The starting design is an antibody Fv that sits against a patch of helices and loops on its target, a STAS/SEC14 domain-containing protein from Tepidibacillus.

Target sequence: MEHPIIAYPSENRIEWSYRREDSVMLLLELIEKNLLLLQGKPFVFLVDIRLIRYILPDDKKIIFQLIHQIKSHGLVGLAYLVDFRNYIRMQTLISLNQLPFKEVVFKREDEARKYLNDLITDSLKKCIL

Starting design: VH: EVQLVESGGGLVQPGGSLRLSCAASEITSDEYADRWVRQAPGKGLEWVSDIDSDGSTDYADSVKGRFSISRDNSKNTMYLQMSDLRAEDTAVYYCARSWVENDQYKDVWGQGTTVTVSS VL: DIQMTQSPASLSASVGDRVTISCQASQDIDDYLNWYQHKPGRAPKLLIFDAVILLTGVPSRFSGSGSGTHFTLTISSLQPEDIATYYCLQHLYDPPTFGGGTKVEIK

Here is the predicted structure of the unmutated complex.
């Protein structure tokens, strides 16, 4: 994957393919650029961690720091896509977060994207009222 | 209920070859990982090889270059091709599969197949 | 390779006793440690994965604890069917490595 952060504006979604070699400064630049493509609208975020077989302390620090930095920019939902051996571990890790929106763990990307699409659709309906 | 059945063990001369098979009784529709673990007579358990959900393989140093793990998804079967067998490869060989189903971690082992390397 | 040292090598206890088995890693493995039960003539059985997570169907008298380099498996009330050899396995670093085992017997 050439770009670790990609926006899908028609679906109000940003996807992040987590890799240890990516610099935090590059990630911050890319997320800011991709947020502009969403034009300030509410969005959902997919964090793909399937390349990481073993979730280590530094991985957690980087992932949750980036999420913390974007949570106030209209983020309404968050999904993680993990290797199956990290499924239960990741469930435990996110239960310790205290975010104002739901976080869900998936093994399959089609299920994760469906969940996020349903969630953003429901969020946009509430804005109209 | 997934069951694993090993086959292909037996008596073989040093330098010989065997192929072990591990057939799963049901298709595992979720991602899974497979492995071989062996126990030599009077010894503990030793990890031998694994094959991950993406097909990536790994081997113990003691078997690297001599053993090859593979998987045939159409037959729901995993294999361990053993070549250049040595006396120290004599063991009971177990296959095992792990996956997550209904938010529960699953780990299933076969009953083992015996490989004896002897002149 | 990561060396896994189990202690004791064997133990004998009465039915109903609390049993504790230790496993020491030669370097920090976070919590990537599994516990297996192996009865003679049977396949090994995973009891606990990632130090503390009990598999479905494993009796609740089994529990795991620890992180870093020191881990324990506890049987809160030993039963006759718990006679087995118990192995720890680290799976953070390649190759995965088993401890030497702890044989548990009834007095």
């Amino acid at each position: 994957m050439e770009h670790p952060i990609i926006a899908y504006p028609s679906e109000n979604r940003i996807e992040w393919s987590y890799r240890r070699e990516d610099s935090v400064m590059l990630l911050l630049e890319l997320i800011e650029k991709n947020l502009l493509l969403l034009q300030g609208k509410p969005f959902v975020f997919l964090v793909d961690i399937r390349l990481i077989r073993y979730i280590l302390p530094d991985d957690k620090k980087i992932i949750f720091q980036l999420i913390h930095q974007i949570k106030s920019h209209g983020l309404v939902g968050l999904a993680y896509l993990v290797d199956f051996r990290n499924y239960i571990r990741m469930q435990t890790l996110i239960s310790l977060n205290q975010l104002p929106f739901k976080e869900v763990v998936f093994k399959r990307e089609d299920e994760a994207r469906k969940y996020l699409n349903d969630l953003i659709t429901d969020s946009l309906k509430k804005c109209i009222l | 209920e997934v069951q694993l059945v090993e086959s292909g063990g037996g008596l073989v001369q040093p330098g010989g070859s065997l192929r072990l098979s591990c057939a799963a009784s049901e298709i595992t529709s979720d991602e899974y990982a497979d492995r071989w673990v062996r126990q030599a007579p009077g010894k503990g358990l030793e990890w031998v090889s694994d094959i991950d959900s993406d097909g990536s393989t790994d081997y113990a140093d003691s078997v690297k270059g001599r053993f090859s793990i593979s998987r045939d998804n159409s037959k729901n079967t995993m294999y361990l091709q053993m070549s250049d067998l040595r006396a120290e490869d004599t063991a009971v060989y177990y296959c095992a599969r792990s996956w997550v189903e209904n938010d529960q971690y699953k780990d299933v082992w076969g009953q083992g197949t015996t490989v004896t390397v002897s002149s | 390779d990561i060396q896994m040292t189990q202690s004791p090598a064997s133990l004998s206890a009465s039915v109903g006793d609390r049993v504790t088995i230790s496993c020491q890693a030669s370097q920090d493995i976070d919590d990537y440690l599994n516990w297996y039960q192996h009865k003679p003539g049977r396949a090994p059985k995973l009891l606990i994965f990632d130090a503390v997570i009990l598999l479905t169907g494993v009796p609740s008298r089994f529990s795991g604890s620890g992180s870093g380099t020191h881990f324990t498996l506890t049987i809160s009330s030993l039963q006759p069917e718990d006679i087995a050899t118990y192995y720890c396995l680290q799976h953070l670093y390649d190759p995965p490595t088993f401890g030497g085992g702890t044989k548990v017997e009834i007095k």

Every structure and binding effect described here is computed, and none is measured. Binder residues are marked HC (heavy chain) or LC (light chain), and unmarked residues belong to the target. Numbering runs sequentially along each chain and does not follow an antibody scheme.

The heavy chain covers two target aromatics: HC A33 and HC V100 rest against F84, while HC V100 and HC D103 meet Y87. HC D30 forms a salt bridge with K107, and HC D52 forms one with R85. In the light chain, LC Y32 and LC L92 lie against Y54, LC F49 contacts I88, and LC D31 and LC D50 both pair with R89. Each variant is made from, and compared with, the best design so far, called the parent.

## Variant 1: LC D30G

LC D30, in CDR-L1, only grazes I55, P57 and R89. What happens when LC D30G removes its side chain?

Result: Predicted affinity decreases, and the starting design remains the parent. The glycine makes no lasting contact with the target. Even a lightly engaged side chain may be useful here, or glycine may loosen a loop that carries other interface residues.

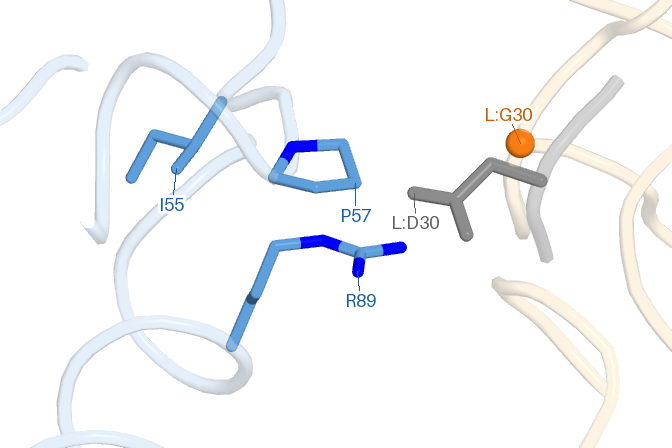
LC D30G beside target I55, P57 and R89, with the old side chain in gray, the new residue in orange and target residues in blue. The close-ups each come from a single predicted structure, whose polar contacts are dashed; the discussion ignores those that don't recur across predictions.

## Variant 2: HC E101L + HC Y105M

In CDR-H3, HC E101 has no consistent target contact, and HC Y105 brushes F84, R85 and I88. How does the design respond to the nonpolar pair HC E101L + HC Y105M?

Result: The variant ranks lower and is dropped. HC L101 still finds no partner, and HC M105 only skims I88. LC D30 gains a salt bridge with R89, but HC V100 loses its packing against F84 and K107. The pair may disturb how CDR-H3 sits, though this variant cannot show which edit is responsible.

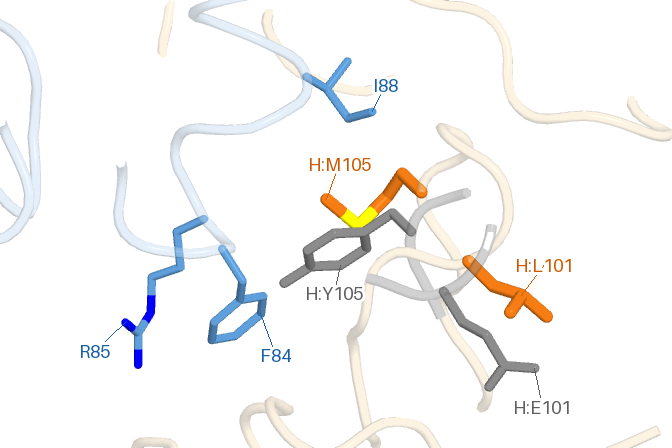
HC E101L + HC Y105M, shown with target F84, R85 and I88.

## Variant 3: HC A33P

The small side chain of HC A33, in CDR-H1, lies against the ring of F84. What does HC A33P do there?

Result: The edit is predicted to impair binding severely and is not kept. The antibody can no longer be placed reliably on the target, so there are no new contacts to read. Proline restricts the backbone and removes an amide hydrogen, which may distort the loop where it meets F84.

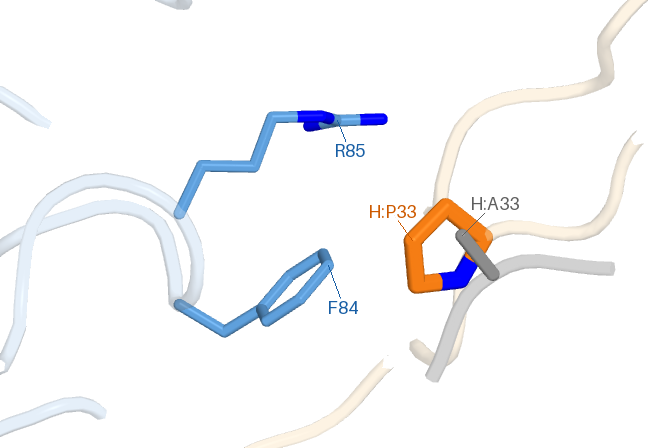
HC A33P next to target F84 and R85.

## Variant 4: LC D31S + LC L92E

LC D31, in CDR-L1, forms a salt bridge with R89, and LC L92, in CDR-L3, nestles against Y54 and L56. What follows from LC D31S + LC L92E?

Result: Predicted affinity decreases sharply, and the parent stays. No trustworthy bound arrangement emerges. Serine cannot supply the charge that pairs with R89, and glutamate puts a charge against a largely nonpolar surface. Either change, or both, could account for the loss.

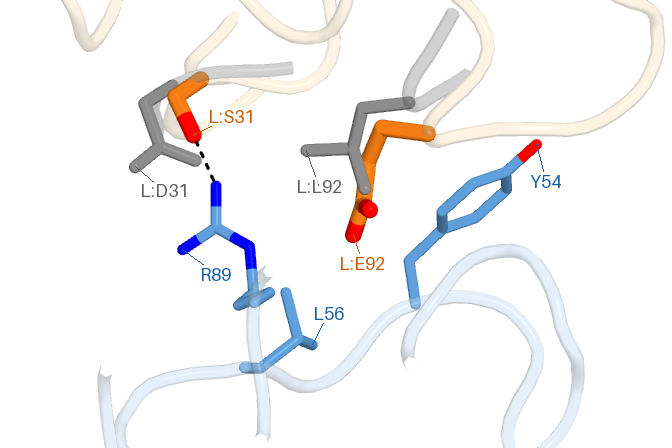
LC D31S + LC L92E with target Y54, L56 and R89.

## Variant 5: HC Y105M

HC Y105 makes only glancing contact with F84, R85 and I88. What does HC Y105M do on its own?

Result: The variant ranks about level with the parent, which is retained. The methionine has no steady contact, and HC A33 loses its packing against F84. The tyrosine therefore seems dispensable in this background. The decline in variant 2 probably involves HC E101L, alone or through the combination.

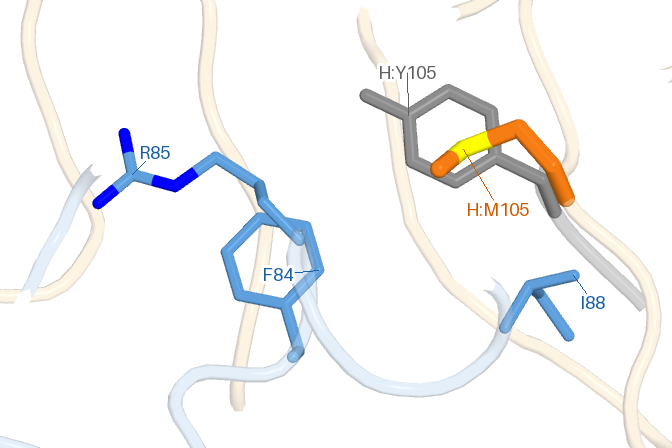
HC Y105M near target F84, R85 and I88.

## Variant 6: HC D103Y + LC Y32Q

HC D103, in CDR-H3, rests against Y87 and hydrogen-bonds to it. LC Y32, in CDR-L1, lies against Y54 and R89 and hydrogen-bonds to R89 and the backbone of I55. How does HC D103Y + LC Y32Q fare?

Result: The pair is predicted to diminish binding greatly and is discarded. The modelled complex is too uncertain to show contacts. Glutamine offers Y54 less nonpolar surface, and a bulky tyrosine may crowd Y87, but the two effects cannot be separated.

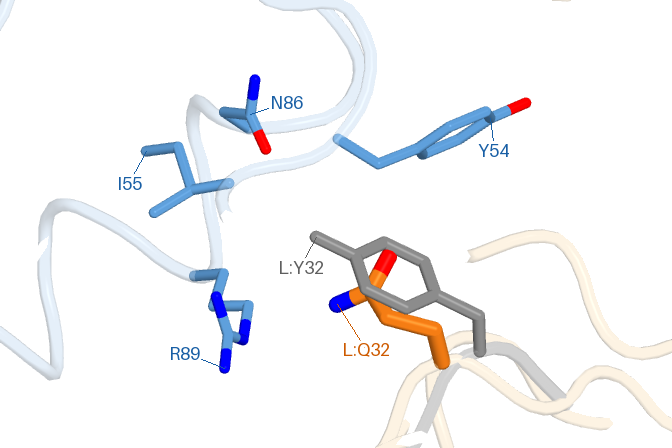
LC Y32Q among target Y54, I55, N86 and R89.

## Variant 7: LC D30Y

LC D30 sits just within reach of I55, P57 and R89. What happens when LC D30Y puts an aromatic ring there?

Result: Predicted affinity increases, and this variant becomes the parent. LC Y30 settles against L56 and P57, while LC F49 loses its packing against I88. The ring probably covers a nonpolar patch that neither the short aspartate nor glycine can use well.

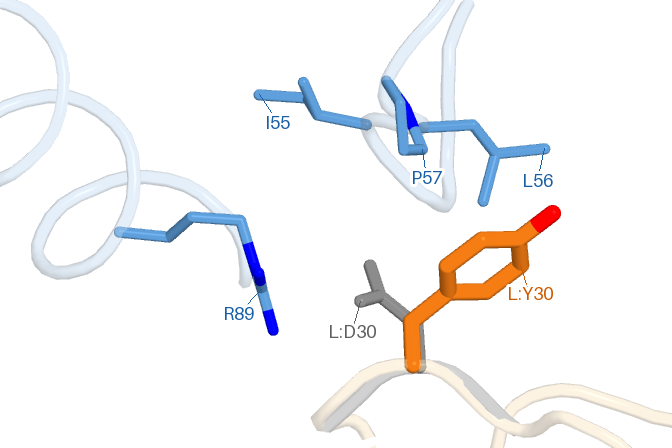
LC D30Y beside target I55, L56, P57 and R89.

## Variant 8: LC Y30Q + LC D50S

LC Y30 now covers L56 and P57, and LC D50, in CDR-L2, forms a salt bridge with R89. What is the effect of LC Y30Q + LC D50S?

Result: The variant ranks far lower, so neither edit is carried forward. LC Q30 keeps the contact with P57 but not L56, and LC S50 has no stable partner. LC F49 returns to I88. The likely costs are reduced nonpolar coverage and a lost charge pair, in unknown proportions.

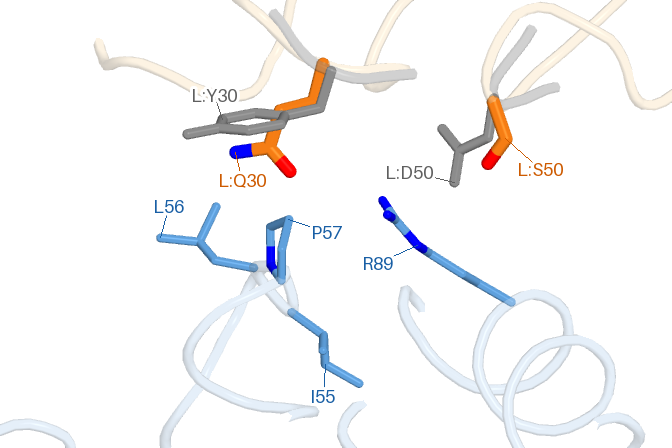
LC Y30Q + LC D50S with target I55, L56, P57 and R89.

## Variant 9: LC Y32R

LC Y32 leans on Y54 and R89, with hydrogen bonds to R89 and the I55 backbone. What does LC Y32R change?

Result: Predicted affinity decreases steeply, and the parent is unchanged. Arginine still lies against Y54 and R89, but the hydrogen bonds are gone and its positive charge sits close to that of R89. LC I53 also loses packing against I88. Repulsion is a plausible cause, since the antibody otherwise meets R89 with acidic groups.

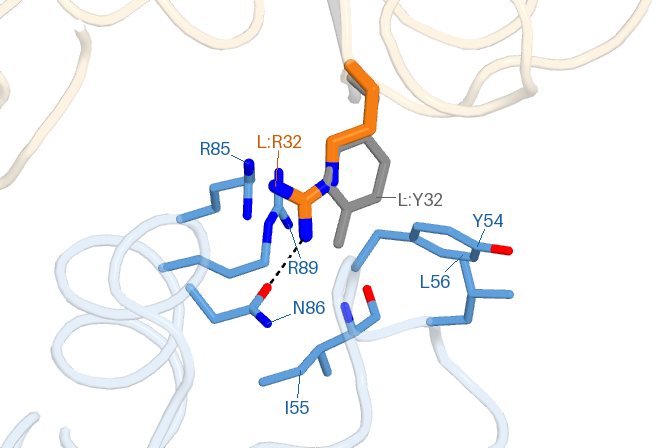
LC Y32R with surrounding target residues, including Y54, I55 and R89.

## Variant 10: HC D103I + LC L92F

HC D103 both touches and hydrogen-bonds to Y87, and in this parent LC L92 rests on Y54. How do the larger nonpolar side chains of HC D103I + LC L92F perform?

Result: Together they are predicted to impair binding strongly, and both are dropped. HC I103 stays against Y87 without the hydrogen bond, and HC V100 loses its packing against K107. LC F92 contacts Y54 and L56 and makes a backbone hydrogen bond to Y54. The losses around CDR-H3 may outweigh these gains, although a poor fit of the phenylalanine cannot be excluded.

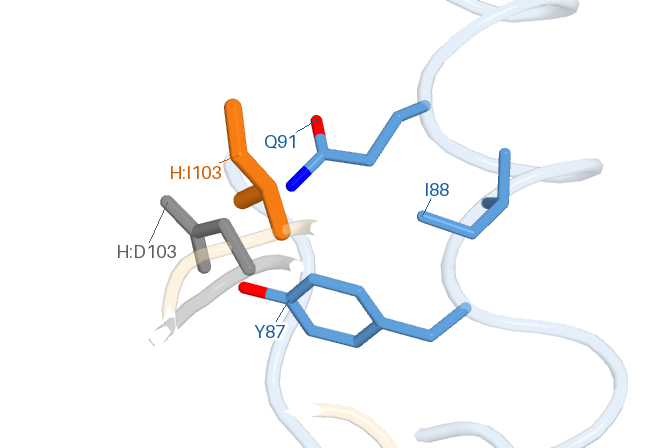
HC D103I beside target Y87, I88 and Q91.

## Variant 11: HC D52E + LC Y32I

HC D52, in CDR-H2, pairs with R85. LC Y32 contacts Y54 and R89 and hydrogen-bonds to R89 and the I55 backbone. What comes of HC D52E + LC Y32I?

Result: The pair is predicted to boost binding, and both edits join LC D30Y in the new parent. HC E52 forms salt bridges with both R53 and R85, though it also approaches the negatively charged D83. LC I32 keeps only the packing against Y54. LC H91 now lies against Y54 and hydrogen-bonds to it through its side chain instead of its backbone, and LC F49 regains I88.

Glutamate's longer reach and the rearrangement around Y54 may both contribute, but neither edit is tested alone. In this combination, at least, the hydrogen bonds of LC Y32 appear unnecessary.

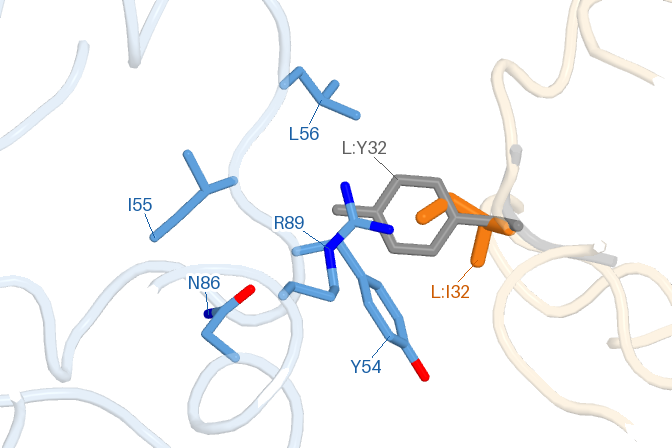
LC Y32I among target Y54, I55, L56, N86 and R89.

## Variant 12: HC D30S

HC D30, in CDR-H1, makes a salt bridge with K107. What happens when HC D30S removes the charge?

Result: Predicted affinity is essentially unchanged, and the parent keeps its aspartate. The serine only brushes K107. The salt bridge seems to add little overall, perhaps because water solvates the separated charges about as well as they stabilize each other.

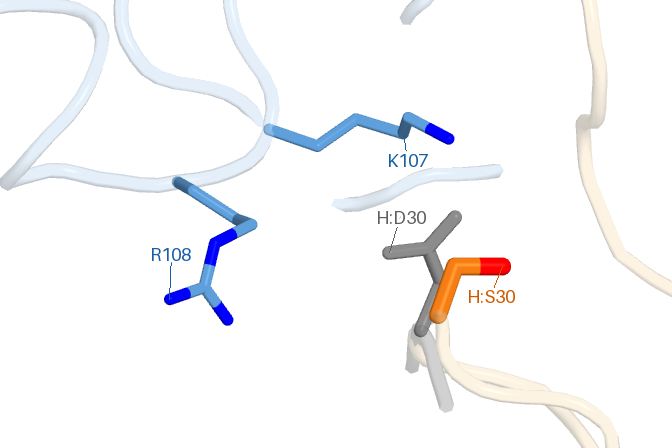
HC D30S near target K107 and R108.

## Variant 13: LC I32K

LC I32 presents a branched nonpolar side chain to Y54. How does LC I32K compare?

Result: The variant ranks far lower, and isoleucine stays. No dependable pose is found. Lysine would place a positive charge near R89, as arginine does in variant 9, so the two single edits together suggest that this position tolerates cations poorly.

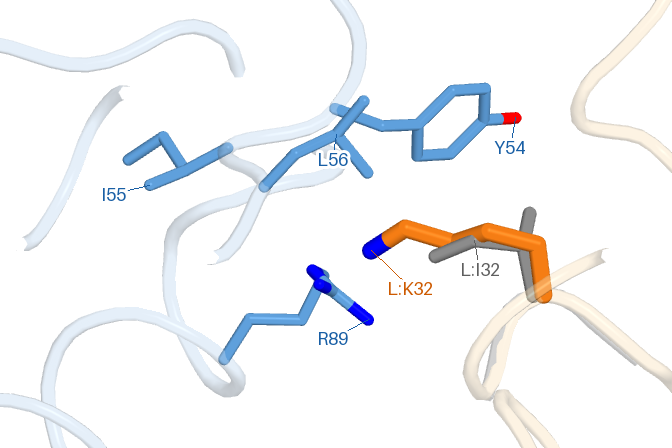
LC I32K laid onto the parent's pose, with target Y54, I55, L56 and R89.

## Variant 14: HC S98D + LC H91L

HC S98, in CDR-H3, sits against F84. LC H91, in CDR-L3, touches Y54 and hydrogen-bonds to it. What does HC S98D + LC H91L bring?

Result: These edits are predicted to improve binding, and both are kept. HC D98 remains against F84, LC L91 contacts Y54 without a hydrogen bond, and LC D94 gains a salt bridge with R53. Leucine may suit the Y54 ring, and an added acid may suit this positively charged surface, although HC D98 forms no salt bridge itself. Neither edit can be credited separately.

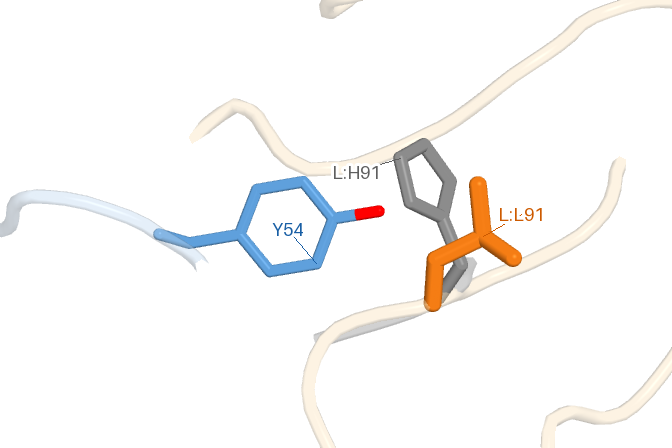
LC H91L against target Y54.

## The resulting design

The best design overall is variant 14, which ranks far higher than the start and has a confidently predicted interface. It carries HC D52E + HC S98D + LC D30Y + LC Y32I + LC H91L.

Final design: VH: EVQLVESGGGLVQPGGSLRLSCAASEITSDEYADRWVRQAPGKGLEWVSDIESDGSTDYADSVKGRFSISRDNSKNTMYLQMSDLRAEDTAVYYCARDWVENDQYKDVWGQGTTVTVSS VL: DIQMTQSPASLSASVGDRVTISCQASQDIYDILNWYQHKPGRAPKLLIFDAVILLTGVPSRFSGSGSGTHFTLTISSLQPEDIATYYCLQLLYDPPTFGGGTKVEIK

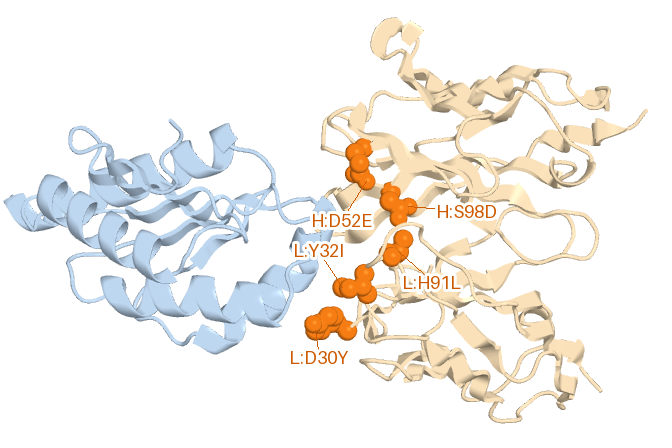
The whole final complex, with the target in pale blue, the binder in pale orange and side chains that differ from the start as orange spheres.

## What does this target want from a binder?

The predictions favor nonpolar coverage of Y54, L56 and P57. An aromatic ring at LC 30 spans L56 and P57, the only gain traced to a single edit. Aliphatic side chains at LC 32 and LC 91 meet Y54, each having arrived in a paired edit, and LC L92 covers L56. On the neighboring helical surface, HC A33, HC D98, HC V100 and HC Y105 surround F84, HC D103 hydrogen-bonds to Y87, and LC F49 rests on I88.

They also favor acidic side chains facing the target's arginines: LC D31 and LC D50 at R89, HC E52 between R53 and R85, and LC D94 at R53. HC D30 pairs with K107 and R108, but like HC Y105 it can be replaced with little predicted effect in the parent where that is tried.

The clearest things to avoid are a positive charge at LC 32, proline at HC 33 and, less severely, glycine at LC 30. Paired edits also argue, with less certainty, against removing the acids at LC 31, LC 50 or HC 103, and against replacing LC L92 with glutamate or phenylalanine.